The target was a bacterial protein containing an alginate lyase 2 domain. Its binding site consisted mainly of strands bearing charged side chains and of loops rich in serine, glycine and aspartate.

Target sequence: MPSSSPGPSAGPSGSASPGPSGAAAPGRPGGGARIPAGVVNLTNWKLTLPVAKAGSSKAQEILQPQLANYAISPYFTVNGSGDGIVFQAQAGGATTSGSGYPRSELREMTGNGAQEASWSTTSGTSTMTLRAAITHLTTVKPQVTVAQVHDSSDDVLVVRLDGPHHLYAEHNGKDYGDLDNNYSLGTPFAVQFVASGGHIRISYNGVPKVDYPISSSGDYFKAGCYTQSNTSKGDAPTAYAEVVIYRLEVAHG

Starting design, a helical minibinder of 64 residues: MSNDDDLDTRLSSPEDKILYAIALAYFLAGDDADAKEEAALEDEETRELYNKIVKRLREERRRQ

Predicted structure:
């Protein structure tokens, strides 16, 4: 009888405790189960899930302080190697008001998670640094948004993958600069947004790729997995996109 | 490239349709539902949808 291989990569199969609590990896302090907040500092974030909140068809949010100890398989968990947060959202998942698409996605906050972040492209400098990999796509409409600048009404500029290979900066269906035209699922990459002086600039793997002139206020960052499909687009409800985030940092100056 | 953010898709729920009707009523009455009304909304996603609706209605008026 063929033995089953080790389970799939982290994500859909759960929030199992990786690492030293049951594993033979001596010398790692703590030893126990890992949670997403142990991988990325989540103090100034809140999370939107593709899971309906009680009594509603609308997506649930997880805020601080609950987010500090939170995980939910398969949507928001530590990966098998323990170095990344898996964000996953299925095509049949619950959605927010104003979107037909599901997400497992962080929204920038301030005040230790108590207040919504709100900045401008024209005052000071706002930076988001992200190291991530896109690990899975939906089948019929294989598209995912992994990072955004958003204002109080709409996205301003986003990074998305239009499968199979096109990773680029997008707003309202327009391409504002390609990051990678040959992206392969699972390949780690670095993205940095810098908003200042009425511009949003994006670097990909340390190389400047995008310079988007835009005067915008009420802005904030988002990062995670915003699946750009649903069942009305022909994807099965269990089809999903998945993003692993290894590093996520925000700075304001 | 992305017509996926169609506002009609976003207004499929009863709650969102009610919000659209409220925003439209204020807009037609000339009492633009802008930052003042938006500051009274506690729920971020509702507030952002409301802002998007008002922005769309203003854009359509400008074209007429």

All structures were computed, and every effect on binding reflects a prediction model's assessment of the interface rather than a measurement. Each variant was made from, and compared with, the baseline, meaning the best design up to that point.

## Variant 1: E45S

E45S, in the binder's fourth helix, left predicted binding essentially unchanged and was not kept. Serine still lay against target T96 and S97 and removed a negative charge near target E61. The glutamate's hydrogen bonding to target S97 was lost, but binder T46 bonded to that residue instead, so the effects may have cancelled.

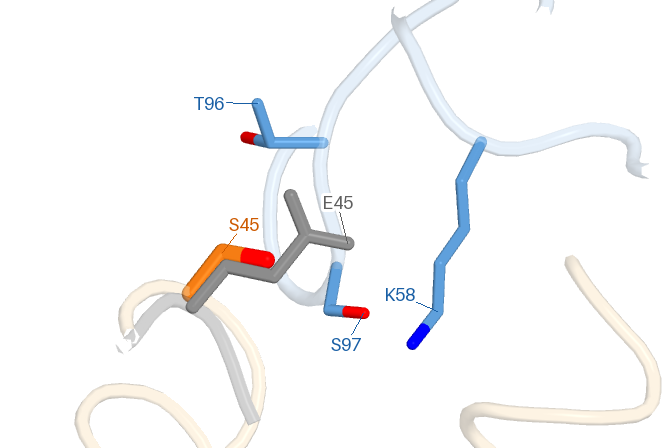
E45S near target K58, T96 and S97, with the old side chain in gray, the new one in orange and target residues in blue. Only one of the repeated predictions is pictured each time, with dashes for its possible hydrogen bonds; the description keeps to bonds found in a majority of the models.

## Variant 2: E48V

Predicted affinity increased with E48V in helix 4, and this variant became the baseline. The glutamate had contacted target S152 and hydrogen-bonded to target Y220, whereas valine rested against target S152 and S153. A compact, uncharged side chain may suit this loop, which continues into the acidic D154 and D155. Elsewhere, binder R10 and E45 gained salt bridges to target D154 and K222, respectively, and binder E44 bonded to target Y220.

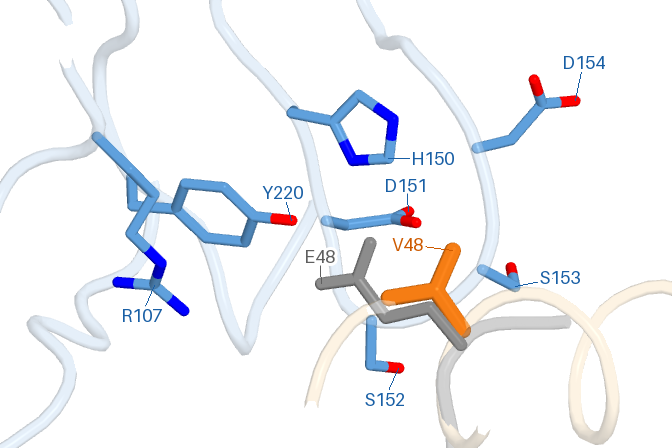
E48V with target Y220 and the segment from H150 to D154.

## Variant 3: E44P

The calculation strongly disfavored E44P in helix 4. The glutamate had formed salt bridges with target K46 and R107 and a hydrogen bond with target Y220, and the proline variant could not be placed reliably on the target. Proline removes the charge and can also distort a helix, either of which could have contributed.

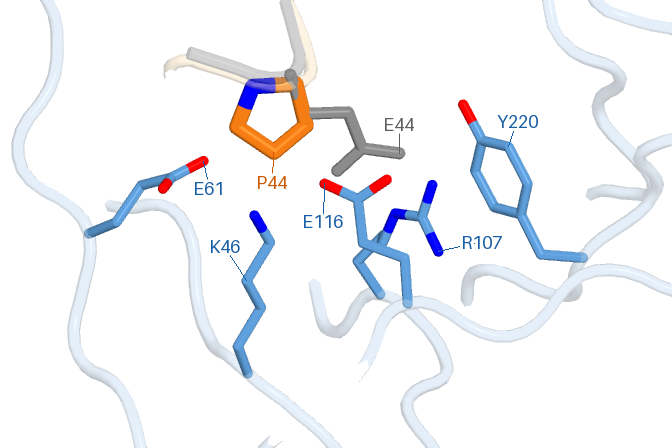
E44P among target K46, R107, E116 and Y220.

## Variant 4: E44Y and K55L

Together, E44Y and K55L in helix 4 greatly reduced predicted binding. No dependable binding orientation emerged. Binder K55 had only grazed target S153, so the loss of charge pairing between binder E44 and target K46 and R107 was the likelier cause, although the changes were not tested separately.

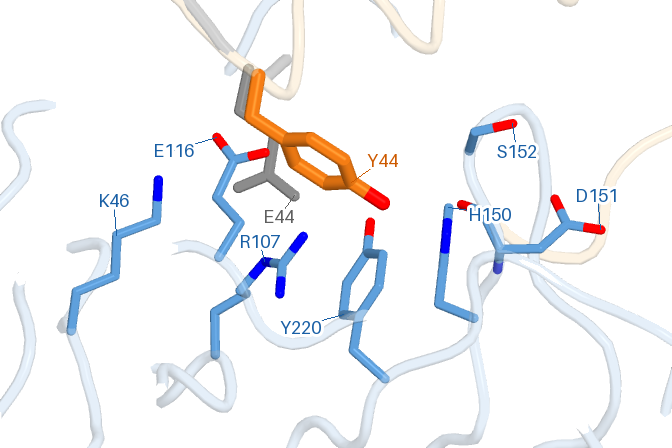
E44Y overlaid on the baseline pose, near target K46, R107, E116 and Y220.

## Variant 5: E44D

E44D was inferior by the score. Aspartate preserved the salt bridges to target K46 and R107, but it no longer lay against target R107 or bonded to target Y220. A new contact between binder V48 and target H150 did not compensate. This suggested that the reach of glutamate mattered as well as its charge.

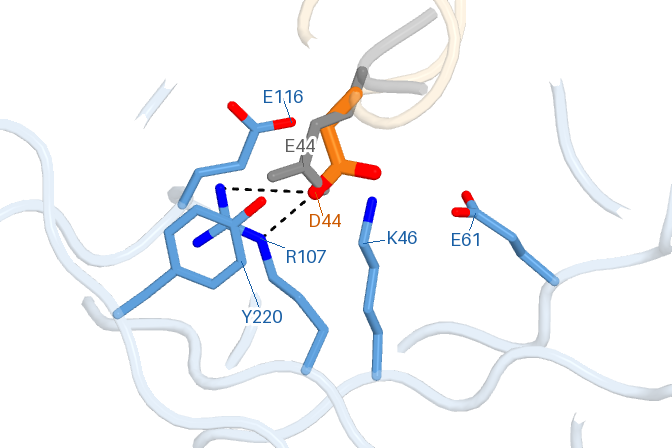
E44D beside target K46, R107, E116 and Y220.

## Variant 6: D16W and E45T

Predicted affinity fell sharply when D16W in helix 2 was combined with E45T in helix 4. In the baseline, binder D16 had paired with target K58 and contacted target S97 and G98, while binder E45 had paired with target K222. The variant had no trustworthy placement. Removing these charges or crowding the loop with tryptophan could have been responsible, but neither change was isolated.

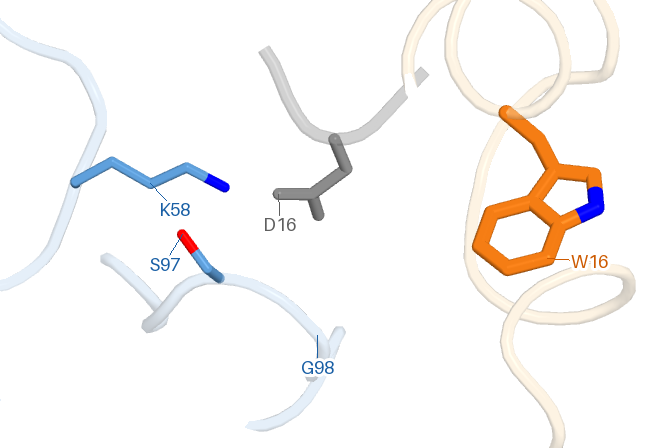
D16W superimposed on the baseline pose, with target K58, S97 and G98.

## Variant 7: D4L and N51E

The combination of D4L, in the binder's N-terminal loop, and N51E, in helix 4, was expected to hurt binding. Binder position 4 had little contact before or after. Binder N51 had hydrogen-bonded to the backbone of target S152 and leaned on target S153, whereas glutamate hardly reached either. Glutamate lacks the amide's hydrogen-bond donor and adds charge beside an acidic loop, which may explain the decline. Binder E44 also lost its bond to target Y220.

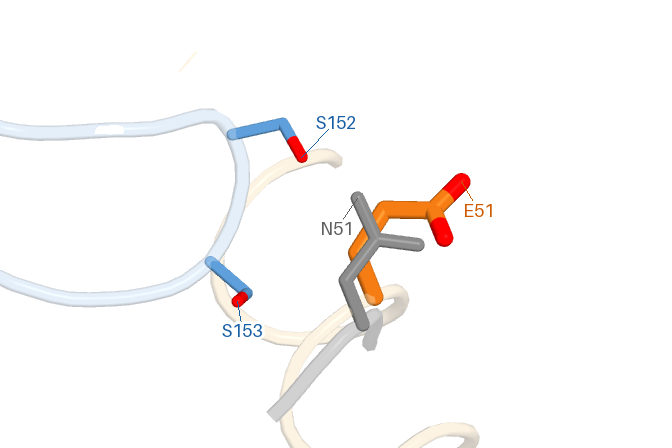
N51E next to target S152 and S153.

## Variant 8: R10N

R10N, in helix 1, was far inferior by the score. Arginine had lain against target G98 and formed a salt bridge with target D154, and with asparagine the modelled complex became uncertain. A short polar side chain may have replaced neither the charge nor the nonpolar stem of arginine.

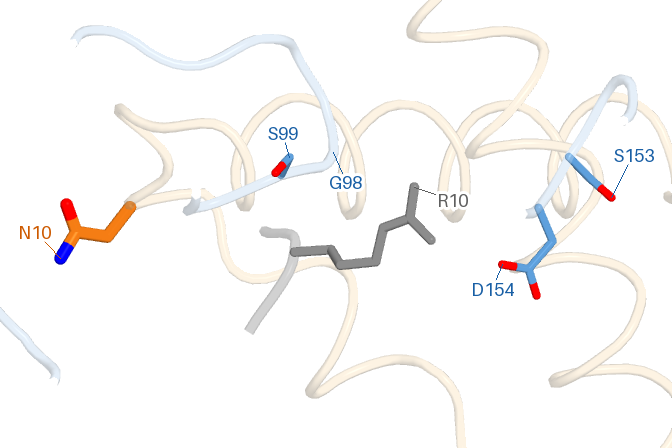
R10N laid onto the baseline pose, near target G98, S99 and D154.

## Variant 9: R10V and D34V

R10V with D34V, in helix 3, improved predicted binding, and both were carried forward. Binder V10 retained contact with target G98, and binder K55 took over the salt bridge to target D154, although polar contacts to target Y220, K222 and S97 were lost. Binder position 34 made no lasting target contact in either form. Set beside R10N, this suggested that nonpolar contact at target G98 mattered more than the charge, though a contribution from D34V could not be excluded.

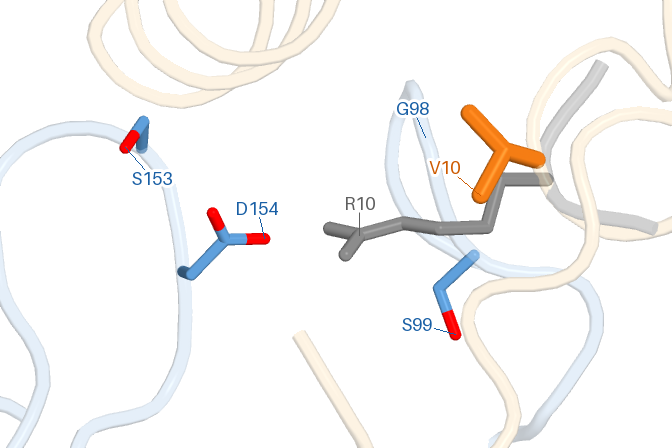
R10V with target G98, S99, S153 and D154.

## Variant 10: D16N and K52R

The calculation favored D16N in helix 2 together with K52R in helix 4, and the pair joined the baseline. Binder position 16 exchanged its salt bridge with target K58 for a hydrogen bond to the backbone of target S97. Binder R52 stayed against target S153 but lacked the lysine's salt bridge to target D154. Binder D5 also engaged target S99. Better hydrogen bonding along the target's S97 loop may have outweighed the lost charge pairs, but neither change could be credited alone.

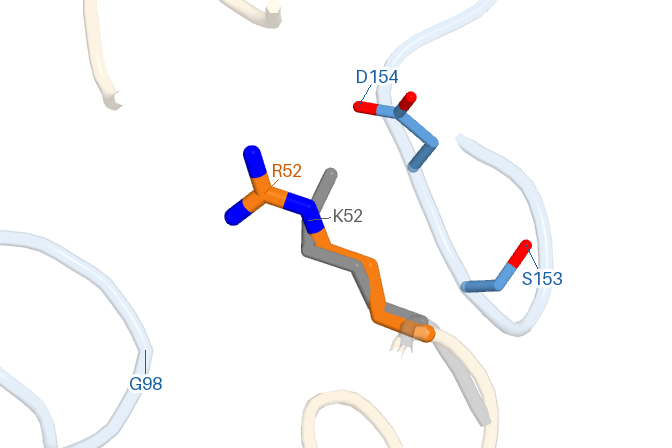
K52R near target G98, S153 and D154.

## Variant 11: D4V and T46L

Predicted binding was about the same with D4V in the N-terminal loop and T46L in helix 4, so neither was retained. Binder D4 had by now engaged target Y101 and formed salt bridges with target K141 and R160. Valine instead met target D155, while binder N3 gained contact with target V158. Binder position 46 only brushed target S97 in both forms. The binder's loop seemed able to trade one set of contacts for another.

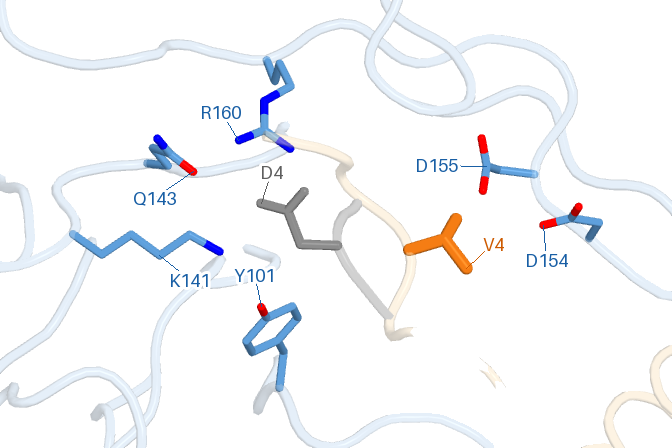
D4V among target Y101, K141, D155 and R160.

## Variant 12: L49S

L49S, in helix 4, decreased predicted affinity. Leucine had covered target G98, whereas serine made only marginal contact with target S97 and G98. The binder shifted, and its N-terminal loop lost interactions with target S99, Y101 and K141. Glycine leaves the backbone exposed, and a small polar residue was probably a poor partner for that surface.

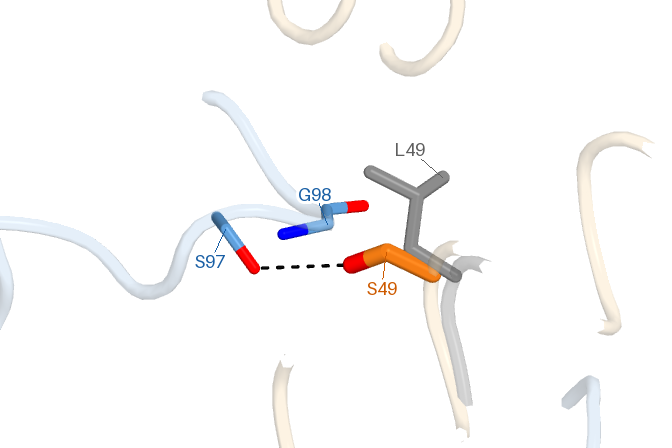
L49S opposite target S97 and G98.

## Variant 13: L49V

L49V had no clear effect on predicted binding and was not adopted. Like serine, valine scarcely reached target S97 and G98, so direct contacts did not explain the difference between them. Its nonpolar character may have been enough to keep the binder seated.

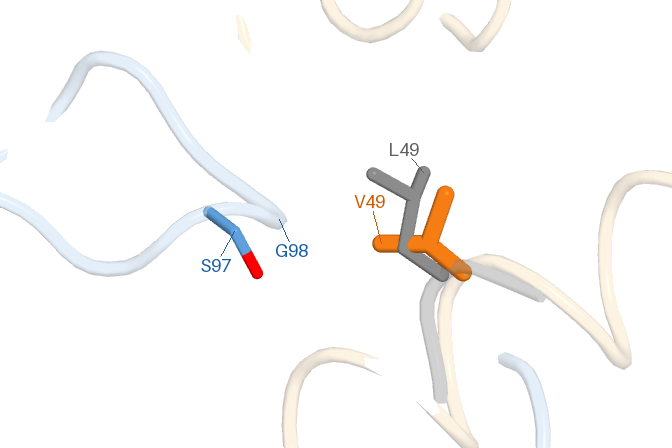
L49V opposite target S97 and G98.

## Variant 14: R47N

R47N, in helix 4, was disfavored by the calculation. Arginine had formed a salt bridge with target E116, while asparagine merely skimmed target S152. The positive charge may also have eased the repulsion between target E116 and nearby binder E44.

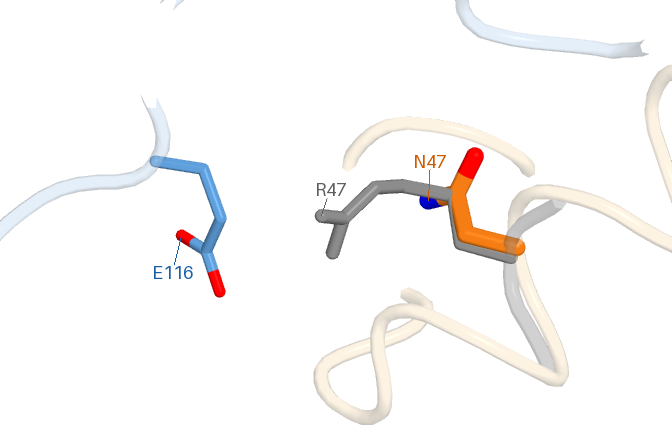
R47N beside target E116.

## Variant 15: E45D

E45D, in helix 4, was superior by the score and was kept. Aspartate remained against target T96 and close to target E61, and it added a backbone hydrogen bond to target S97. The N-terminal loop also rearranged: binder N3 gained contacts with target D155, E170 and Y226, while binder D4 lost contacts with target Y101 and K141. The shorter acid may have allowed a better fit, although the neutral result for E45S in an earlier baseline argued against size alone.

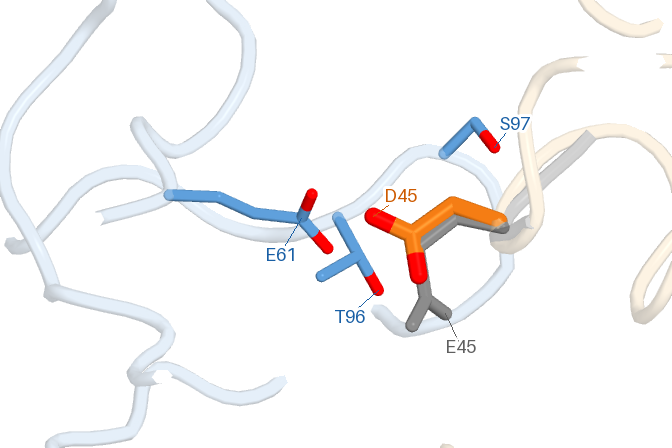
E45D with target E61, T96 and S97.

## Final design and target preferences

Variant 15 was the best design overall, with predicted binding far better than that of the start. It carried R10V, D16N, D34V, E45D, E48V and K52R.

Final sequence: MSNDDDLDTVLSSPENKILYAIALAYFLAGDDAVAKEEAALEDEDTRVLYNRIVKRLREERRRQ

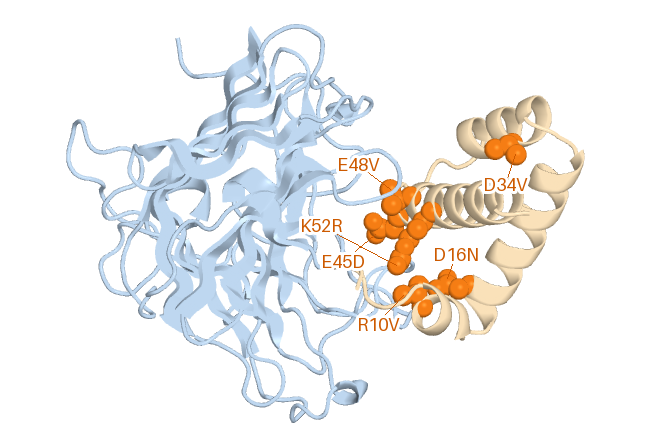
The whole final complex, with the target in pale blue, the binder in pale orange and side chains that differ from the start as orange spheres.

Binder helix 4 carried much of the confidently modelled interface. The predictions favored glutamate at binder position 44 facing target K46 and R107, arginine at 47 facing target E116, and aspartate at 45 beside target T96 and S97. Against target S152 and S153, they favored a compact nonpolar residue at binder position 48 and asparagine at 51. Over target G98, they favored nonpolar side chains: leucine or valine at binder position 49 and, tested only alongside D34V, valine at 10. Binder N16 and R52 were supported only as a pair. Binder N3 to D5 added polar contacts, but these varied between designs.

The calculations argued against shortening or neutralizing binder E44, removing the charge of binder R47, and placing small polar residues at binder positions 10 or 49. Tryptophan at binder position 16 and glutamate at 51 also appeared best avoided, although each was tested only in combination.